# An antibody Fv against an ArpU family transcriptional regulator

The binder covers a largely helical, heavily charged surface of an ArpU family transcriptional regulator, along with two short loops beside it.

Target sequence: MSAQVQEQLSFLQPVNETEVRKAVVKELKEYKTLRVALQNRQELREKGIGQLFPRLQPTETINELKANQIDRALQYSLDEIERRIVEEKYLSTSRVKDINVYLDLGLTKDQYYTKKKDAIRQIATALGMI

Starting Fv, heavy chain (HC) and light chain (LC): VH: QVQLQESGPGLVAPSQSLSITCTVSGFSLTDYDVNWVRQPPGKGLEWLGMIYLTGKKKYNSALKSRLSISKDNSKSQVFLKMNSLHTDDTARYYCARTPSRRMDYWGQGTTVTVSS VL: DIVLTQSPASLSASVGETVTITCRASGNIGYYLAWYQQKQGKSPQLLVYYTSKLADGVPSRFSGSGSGTQYSLKINSLQPDDFGSYYCQHTNKGYTFGGGTKLEIK

Modelled complex:
Amino acid sequence: MSAQVQEQLSFLQPVNETEVRKAVVKELKEYKTLRVALQNRQELREKGIGQLFPRLQPTETINELKANQIDRALQYSLDEIERRIVEEKYLSTSRVKDINVYLDLGLTKDQYYTKKKDAIRQIATALGMI
Amino acid sequence: QVQLQESGPGLVAPSQSLSITCTVSGFSLTDYDVNWVRQPPGKGLEWLGMIYLTGKKKYNSALKSRLSISKDNSKSQVFLKMNSLHTDDTARYYCARTPSRRMDYWGQGTTVTVSS
Amino acid sequence: DIVLTQSPASLSASVGETVTITCRASGNIGYYLAWYQQKQGKSPQLLVYYTSKLADGVPSRFSGSGSGTQYSLKINSLQPDDFGSYYCQHTNKGYTFGGGTKLEIK
């Protein structure tokens, strides 16, 4: 086994927390839309209708895979408070401020940001981003 | 094994107070919210309130002035108190464990009858 | 305050049939819709959460769907054990239950 392979693997430990957060948040926003798209497709299948709008990209299988992987990350990689934070901050129907989330959950500011950071890292790991 | 069990007074007079204890096992009250729900005879489910894993409380706005929820994490107990009882408060009272926005385990419930 | 209206209030169906129960919200409620089954004399049991996710141990013949203000619980191939009452439940900052649907199996 070459030293270059071992050096390259050890090089992967440091992460840019801001970049990871931005990437995870982008995927969570897309996930909200993917759920709607999958529900719409299920309705068409149940009605025996092929397609109502033009298909601009061949995304059907990729969308299902992404939604399922994000579902598993949310359900199985987070503790309860981590999941609550992600759901309230990133998956709600309206934009909410961090202070409103941690006051609503009964968390201190420090508890909230520690758990949010941990949740983001767990999701990134589960999705293979880091 | 996750279990919740309610223990209450059975029969209570109008204008008195109701106290119910929910004893839990198989999980920690520091890890999960607990909700209180009641069901009058032959009727549907009515949410009463909840206590968050953090200790924060929320109540049904229609009942808020009469309700108090508390817990003792070390004893694995959640408490419901309701003041100024009416005969309409006759119901089966449940506690339920609540991971993220769903009530996944329920107690068997305890029946409380409010009657003179 | 969001009101959940279930329909039908009751229905009868035979073993092996497929039934659909609906839950309509008075305003948009989003993803966090759950369904519960309550057999006579028993506590409610979680069937579906997050609109379409099955709780652990729930058979795949149950399915949930919907968005916005319209949600459905579908039960394929009814079994004798499926009779009872069904409740939808919404959460935002508190919890709200629908009025229930009684399913009778003949």
């Amino acid at each position: 086994m070459s030293a270059q392979v071992q050096e390259q693997l050890s090089f992967l430990q440091p992460v840019n927390e801001t970049e990871v957060r931005k990437a995870v948040v982008k995927e969570l926003k897309e996930y909200k839309t993917l759920r709607v798209a999958l529900q719409n497709r299920q309705e068409l299948r149940e009605k025996g209708i092929g397609q109502l709008f033009p298909r601009l990209q061949p995304t059907e299988t990729i969308n299902e895979l992404k939604a399922n992987q994000i579902d598993r990350a949310l359900q199985y990689s987070l503790d309860e408070i981590e999941r609550r934070i992600v759901e309230e901050k990133y998956l709600s129907t309206s934009r909410v401020k961090d202070i409103n989330v941690y006051l609503d959950l009964g968390l201190t500011k420090d508890q909230y940001y520690t758990k949010k950071k941990d949740a983001i890292r767990q999701i990134a790991t589960a999705l293979g981003m880091i | 094994q996750v279990q919740l069990q309610e223990s209450g007074p059975g029969l209570v007079a109008p204008s008195q107070s109701l106290s119910i204890t929910c004893t839990v096992s198989g999980f920690s009250l520091t890890d999960y919210d607990v909700n209180w729900v009641r069901q009058p005879p032959g009727k549907g489910l009515e949410w009463l309130g909840m206590i968050y894993l953090t200790g924060k409380k929320k109540y049904n706005s229609a009942l808020k002035s009469r309700l108090s929820i508390s817990k003792d994490n070390s004893k694995s107990q959640v408490f419901l108190k309701m003041n100024s009882l009416h005969t309409d408060d006759t119901a089966r009272y449940y506690c339920a464990r609540t991971p993220s926005r769903r009530m996944d385990y329920w107690g068997q419930g305890t029946t409380v009858t409010v009657s003179s | 305050d969001i009101v959940l209206t279930q329909s039908p209030a009751s229905l009868s169906a035979s073993v092996g049939e497929t039934v659909t129960i609906t839950c309509r919200a008075s305003g948009n409620i989003g993803y966090y819709l759950a369904w519960y089954q309550q057999k006579q004399g028993k506590s409610p049991q979680l069937l579906v959460y997050y609109t379409s996710k099955l709780a652990d141990g729930v058979p795949s013949r149950f399915s949930g769907s919907g968005s916005g203000t319209q949600y459905s619980l579908k039960i394929n191939s009814l079994q004798p054990d499926d009779f009872g009452s069904y409740y939808c439940q919404h959460t935002n900052k508190g919890y709200t239950f629908g009025g229930g649907t009684k399913l009778e199996i003949k």

Numbering runs sequentially along each chain, without an antibody scheme. All structures and outcomes here are computed predictions, with no binding experiment behind them.

At the start, HC CDR-H3 meets target E80, E87 and E88, HC D33 pairs with target R84, and CDR-H2 lies along target residues 103 to 107. The LC reaches target R35, Q39, D71, Q75 and E87. Each trial is compared with the working design, the best so far.

## The central helix and its flanks

Could you say whether T to Q at HC position 98, with Y to F at LC position 32, is a favourable change? Yes, the prediction is favourable, and both edits enter the working design. In CDR-L1, Y32 rested against target E87, whereas F32 settles on target L91, a natural partner for a nonpolar ring. HC residue 98 merely trades a glancing touch of target E80 for one of R84, while HC S100 gains packing on target R83. Neither edit can be credited alone.

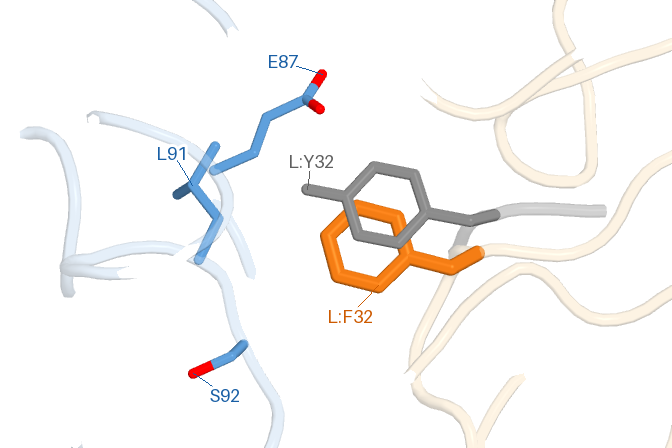
LC Y to F at position 32 near target E87, L91 and S92, with the old side chain gray, the new one orange and the target's residues blue. Each close-up shows one of several predicted models, with close polar atoms joined by dashes; the description keeps to bonds found in a majority of the models.

Assuming a variant with F to N at LC position 32 and N to Y at LC position 92 were built, would it beat the working design? Probably not; it is predicted to fall short. The small, polar N32 gives up the packing on target L91. In CDR-L3, Y92 only brushes target S92, where N92 hydrogen-bonded to T93. Either loss could matter, and both edits are dropped.

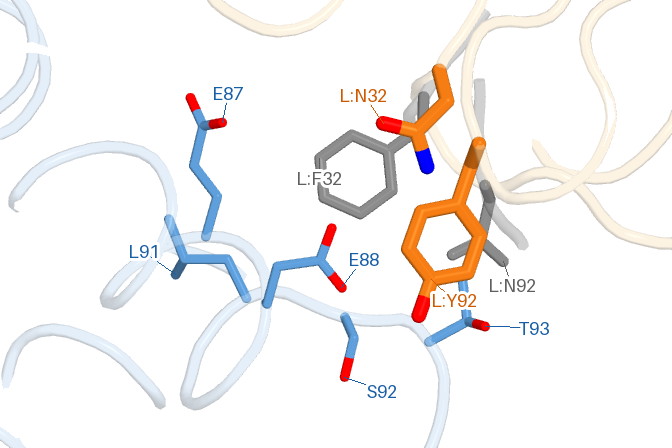
LC N to Y at position 92 and F to N at position 32, with target E87, E88, L91, S92 and T93.

What do L to E at HC position 53 and K to M at LC position 53 do to affinity? They sharply reduce predicted affinity and are discarded. HC L53 lay against target E80 and I81, and LC K53 formed a salt bridge with target D71. The variant has no reliable pose, so its contacts are unknown. A carboxylate beside target E80 and the nonpolar I81 is a plausible culprit, though untested alone.

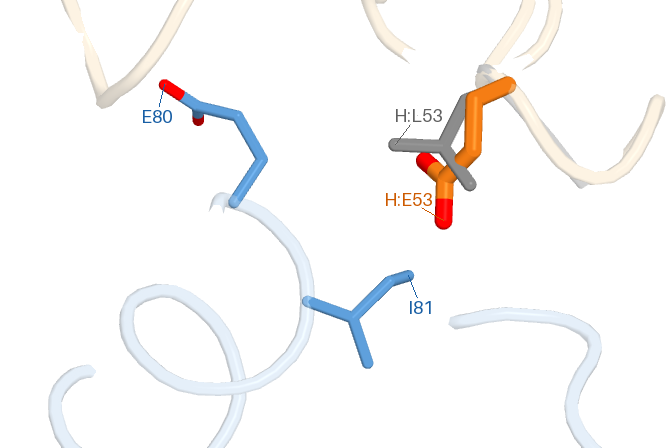
HC L to E at position 53, laid onto the earlier design's pose beside target E80 and I81.

## CDR-L2 beside target R35 and Q39

Is T to A at LC position 51 a favourable change? It is predicted to be neutral, so T51 stays. The threonine only grazes target Q39, and alanine makes no lasting contact, so there seems little to lose.

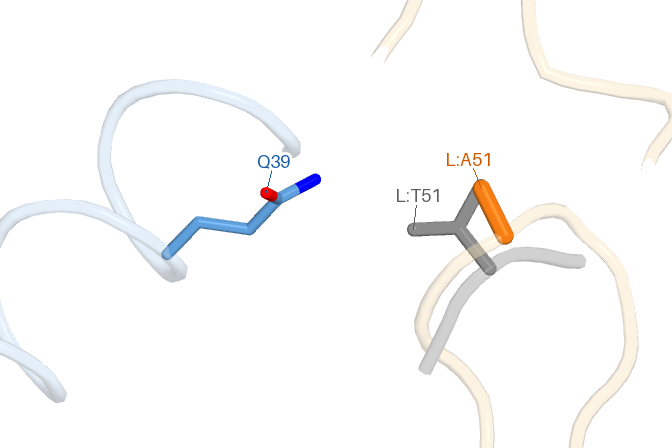
LC T to A at position 51, near target Q39.

Would T to F at that same LC position 51 beat the working design? Probably not; the two are predicted to be even, and T51 again stays. The ring lies against target R35 and Q39, but the backbone of LC Y50 loses its hydrogen bond to R35. Gain and loss may cancel; with both small and large residues tolerated, this position appears to matter little.

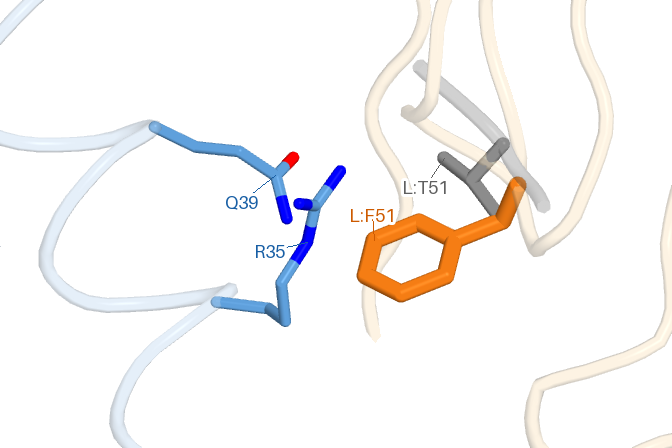
LC T to F at position 51, with target R35 and Q39.

## CDR-H3 and the neighbouring LC loops

What does P to F at HC position 99 do to affinity? It raises predicted affinity and is carried forward. Proline scarcely reached target E80, while phenylalanine packs against target R83, whose long side chain and flat guanidinium group suit an aromatic ring. LC Y31 and Y50 also gain hydrogen bonds to target Y31 and Q75, respectively. These gains apparently outweigh the losses, which include the salt bridge from HC R101 to target E87.

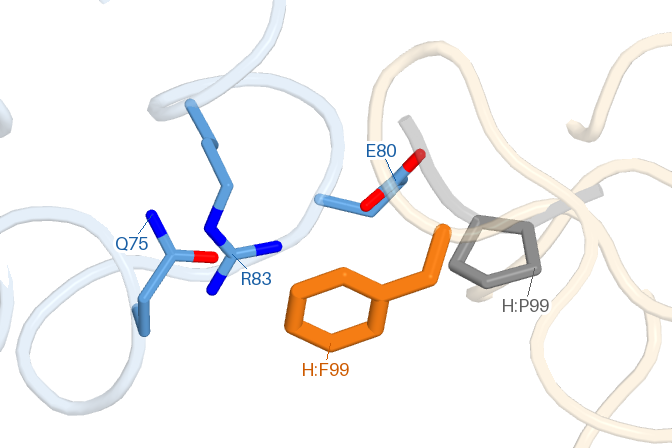
HC P to F at position 99, with target Q75, E80 and R83.

Could you say whether S to A at HC position 100 is favourable alongside three LC edits: Y to R at position 50, S to D at position 52 and D to L at position 56? No, the set is predicted to be unfavourable and is left behind.

LC R50 and D52 form salt bridges with target D71 and R35, respectively, but R50 also sits near the like-charged R35. The hydrogen bonds to target E87 from HC S100 and LC Y50 both vanish, and LC L56 loses a faint touch of target Y76. The new charge pairs may be poor compensation for the bonds to E87.

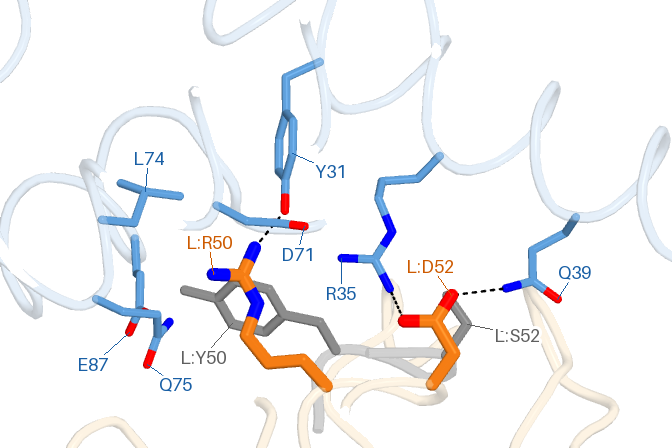
LC Y to R at position 50 and S to D at position 52, with target R35, D71, Q75 and E87 among the residues drawn.

If we built N to E at LC position 92, would it beat the working design? Most likely, yes; it is predicted to bind better and is kept. By now N92 has no persistent contact. Glutamate packs against target S92 and T93 and hydrogen-bonds to both the backbone and side chain of T93. Its extra reach and carboxylate seem to suit this loop, which the bulkier tyrosine only brushed.

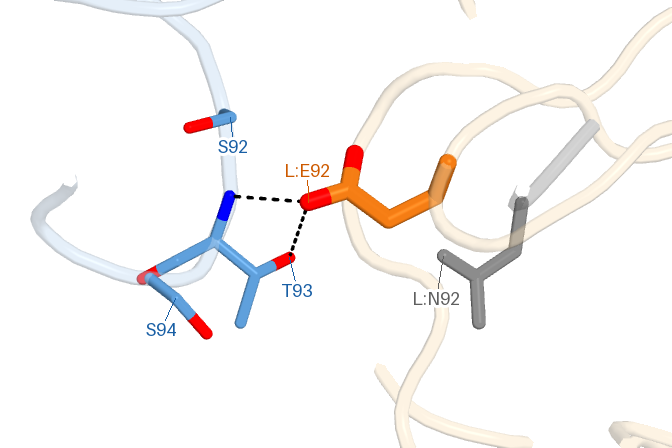
LC N to E at position 92, beside target S92, T93 and S94.

What happens to affinity with HC edits D to E at position 33, Y to F at position 52 and S to Y at position 100, plus Y to L at LC position 31? Predicted affinity falls steeply, and none is kept.

HC E33 preserves the salt bridge to target R84, and HC F52 still covers target L105. HC Y100, however, exchanges the serine's hydrogen bonds to target E80, R84 and E87 for packing on L74, Q75 and R83. LC L31 stays on target R35 but loses target Y31. The disruption at HC position 100 looks the likeliest cause, though it is not isolated.

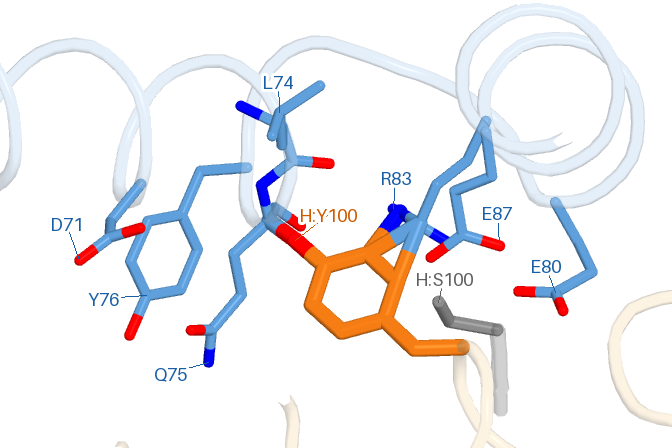
HC S to Y at position 100, with target L74, Q75, E80, R83 and E87 among the residues drawn.

## The LC rim

Are these LC edits favourable together: I to V at position 29, Y to F at position 31, K to L at position 53 and Y to K at position 95? Yes, the prediction favours them, and all join the working design.

LC K53 paired with target D71 but sat close to the positive target R35. Leucine packs against both, so relief from repulsion may repay the lost salt bridge. LC F31 keeps its packing on R35 while losing target Y31. LC V29 grazes target T93 as isoleucine did, and neither residue at LC position 95 holds a contact. The credit belongs to the group.

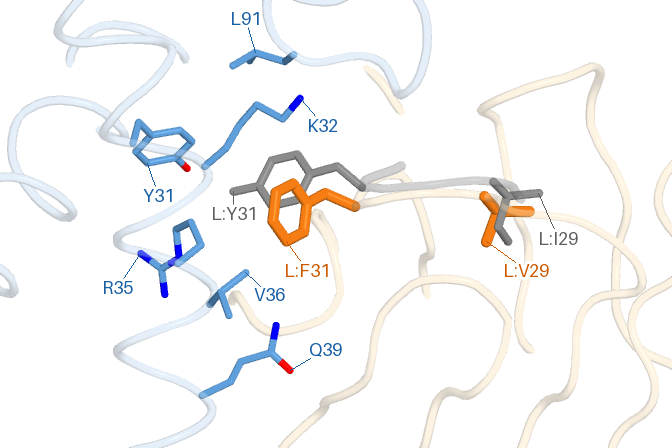
LC Y to F at position 31 and I to V at position 29, with target Y31, R35 and L91 among the residues drawn.

Would a variant with F to I at LC position 31 and T to A at LC position 51 beat the working design? Probably not; they are predicted to be level, so neither edit is adopted. I31 leaves target R35 and only skims target Y31 and L91, while A51 again loses touch with target Q39. LC S52 picks up a hydrogen bond to R35, perhaps making up the difference.

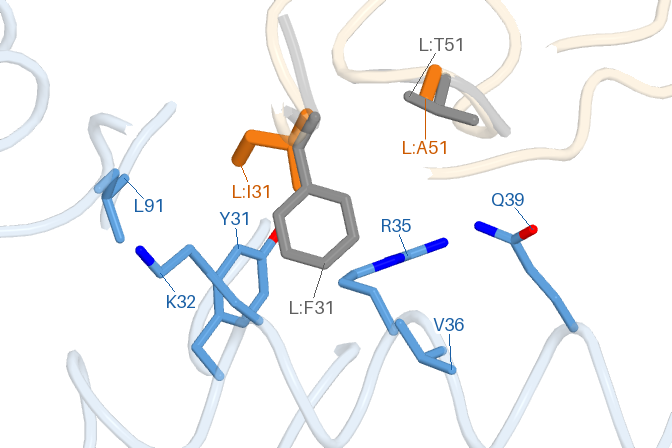
LC F to I at position 31 and T to A at position 51, with target Y31, R35, Q39 and L91 among the residues drawn.

## The HC contacts and the interface margins

What does Y to L at HC position 52 do to affinity? It leaves predicted affinity about the same, and Y52 remains. Both side chains rest on target L105, which suggests that nonpolar contact matters here more than the ring or hydroxyl.

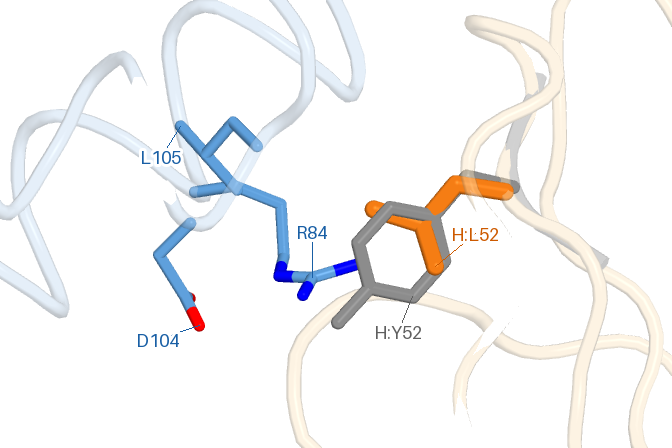
HC Y to L at position 52, with target R84, D104 and L105.

Is it favourable to combine HC edits Y to F at position 52, Q to V at position 98 and S to Y at position 100 with N to A at LC position 28? No, this is predicted to be strongly unfavourable, and the working design stands.

HC F52 and V98 keep their predecessors' contacts, while LC A28 loses packing on target T93. HC Y100 again abandons the hydrogen bonds to target E80 and E87, this time bonding to D71, and HC R102 loses its bond to target Q75. Both tyrosine-100 variants also carry F52, but the preserved contacts and tolerance of leucine at position 52 point suspicion toward Y100.

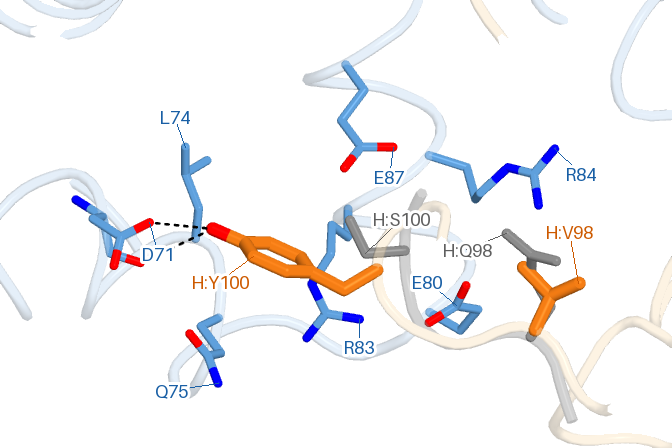
HC S to Y at position 100 and Q to V at position 98, with target D71, E80, R84 and E87 among the residues drawn.

Would T to S at LC position 91, with K to Y at LC position 95, beat the working design? Probably not; a tie is predicted, and neither is retained. These CDR-L3 positions have no stable target contact before or after. Restoring Y95 at no apparent cost suggests that K95 contributed little to the earlier gain.

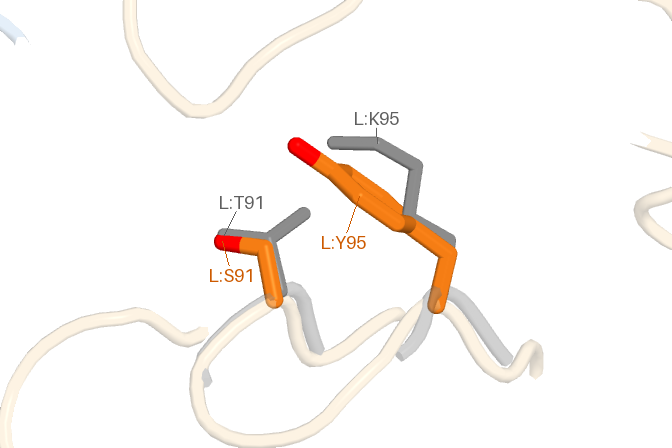
LC T to S at position 91 and K to Y at position 95, with no target residue close enough to draw.

What does L to R at HC position 53 do to affinity? It reduces predicted affinity, so leucine stays. Arginine still packs on target I81 and adds a hydrogen bond to the backbone of target L105. Yet HC Y52 loses its packing on L105, and HC T54 and K56 lose their bonds to the target backbone at L105 and L103. The long, charged side chain appears to unsettle its neighbours; with the glutamate variant, this suggests charge of either sign fits poorly.

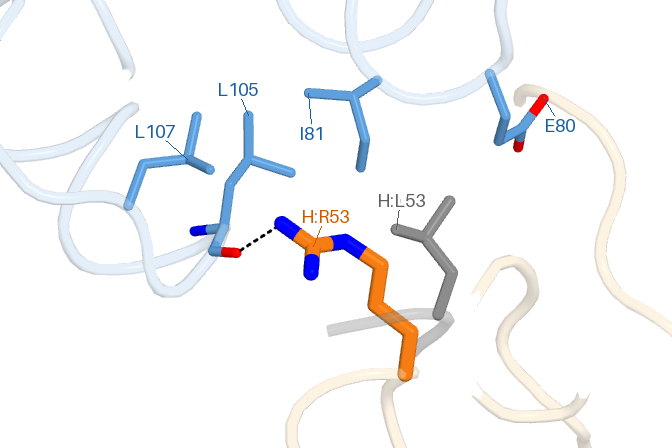
HC L to R at position 53, with target E80, I81, L105 and L107.

Is F to I at LC position 31 favourable by itself? It is predicted to be neutral, and F31 is retained. Packing on target R35 gives way to faint contacts with target Y31, K32 and L91. No new bond from LC S52 appears this time, so the ring's contact with R35 seems dispensable.

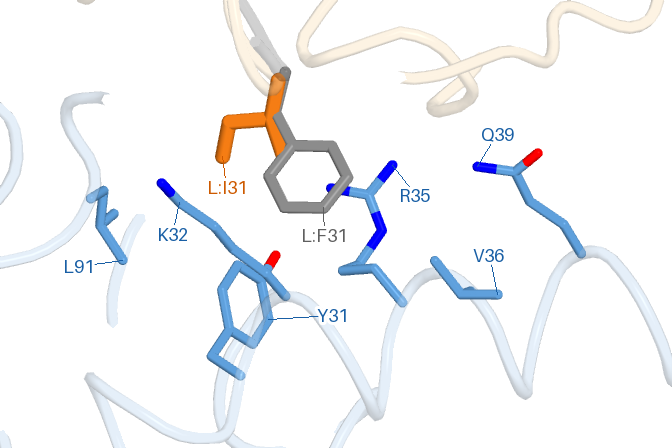
LC F to I at position 31, with target Y31, K32, R35 and L91 among the residues drawn.

## What this surface wants

The best design overall comes from the tenth trial: VH: QVQLQESGPGLVAPSQSLSITCTVSGFSLTDYDVNWVRQPPGKGLEWLGMIYLTGKKKYNSALKSRLSISKDNSKSQVFLKMNSLHTDDTARYYCARQFSRRMDYWGQGTTVTVSS VL: DIVLTQSPASLSASVGETVTITCRASGNVGFFLAWYQQKQGKSPQLLVYYTSLLADGVPSRFSGSGSGTQYSLKINSLQPDDFGSYYCQHTEKGKTFGGGTKLEIK

It carries HC Q98 and F99 with LC V29, F31, F32, L53, E92 and K95. It is predicted to bind far better than the start, with a confidently modelled interface.

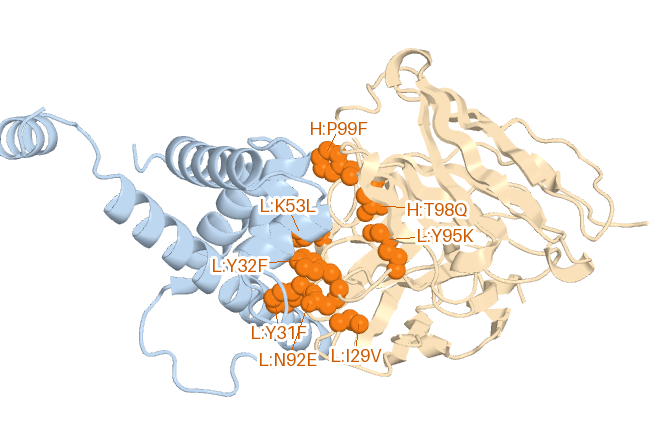
The whole final complex, with the target pale blue, the binder pale orange and side chains that differ from the start as orange spheres.

The predictions favour an aromatic residue at HC position 99 against target R83 and glutamate at LC position 92 against target T93, each supported by a single edit. Combined edits suggest keeping LC F32 on target L91, LC L53 between target R35 and D71, and the small, hydrogen-bonding HC S100 at target E80 and E87, with LC Y50 also bonding to E87.

In CDR-H2, they favour leucine at HC position 53 on target I81 and tyrosine or leucine at position 52 on target L105. Salt bridges from HC D33, K58 and R101 to target R84, D104 and E87/E88, respectively, complete the modelled interface, though their individual worth is untested. LC positions 31, 51, 91 and 95 tolerate the changes that came out level.

The predictions argue against charge at HC position 53, bulk at HC position 100, and new contacts bought at the cost of hydrogen bonds to target E87 or the backbone around target L105.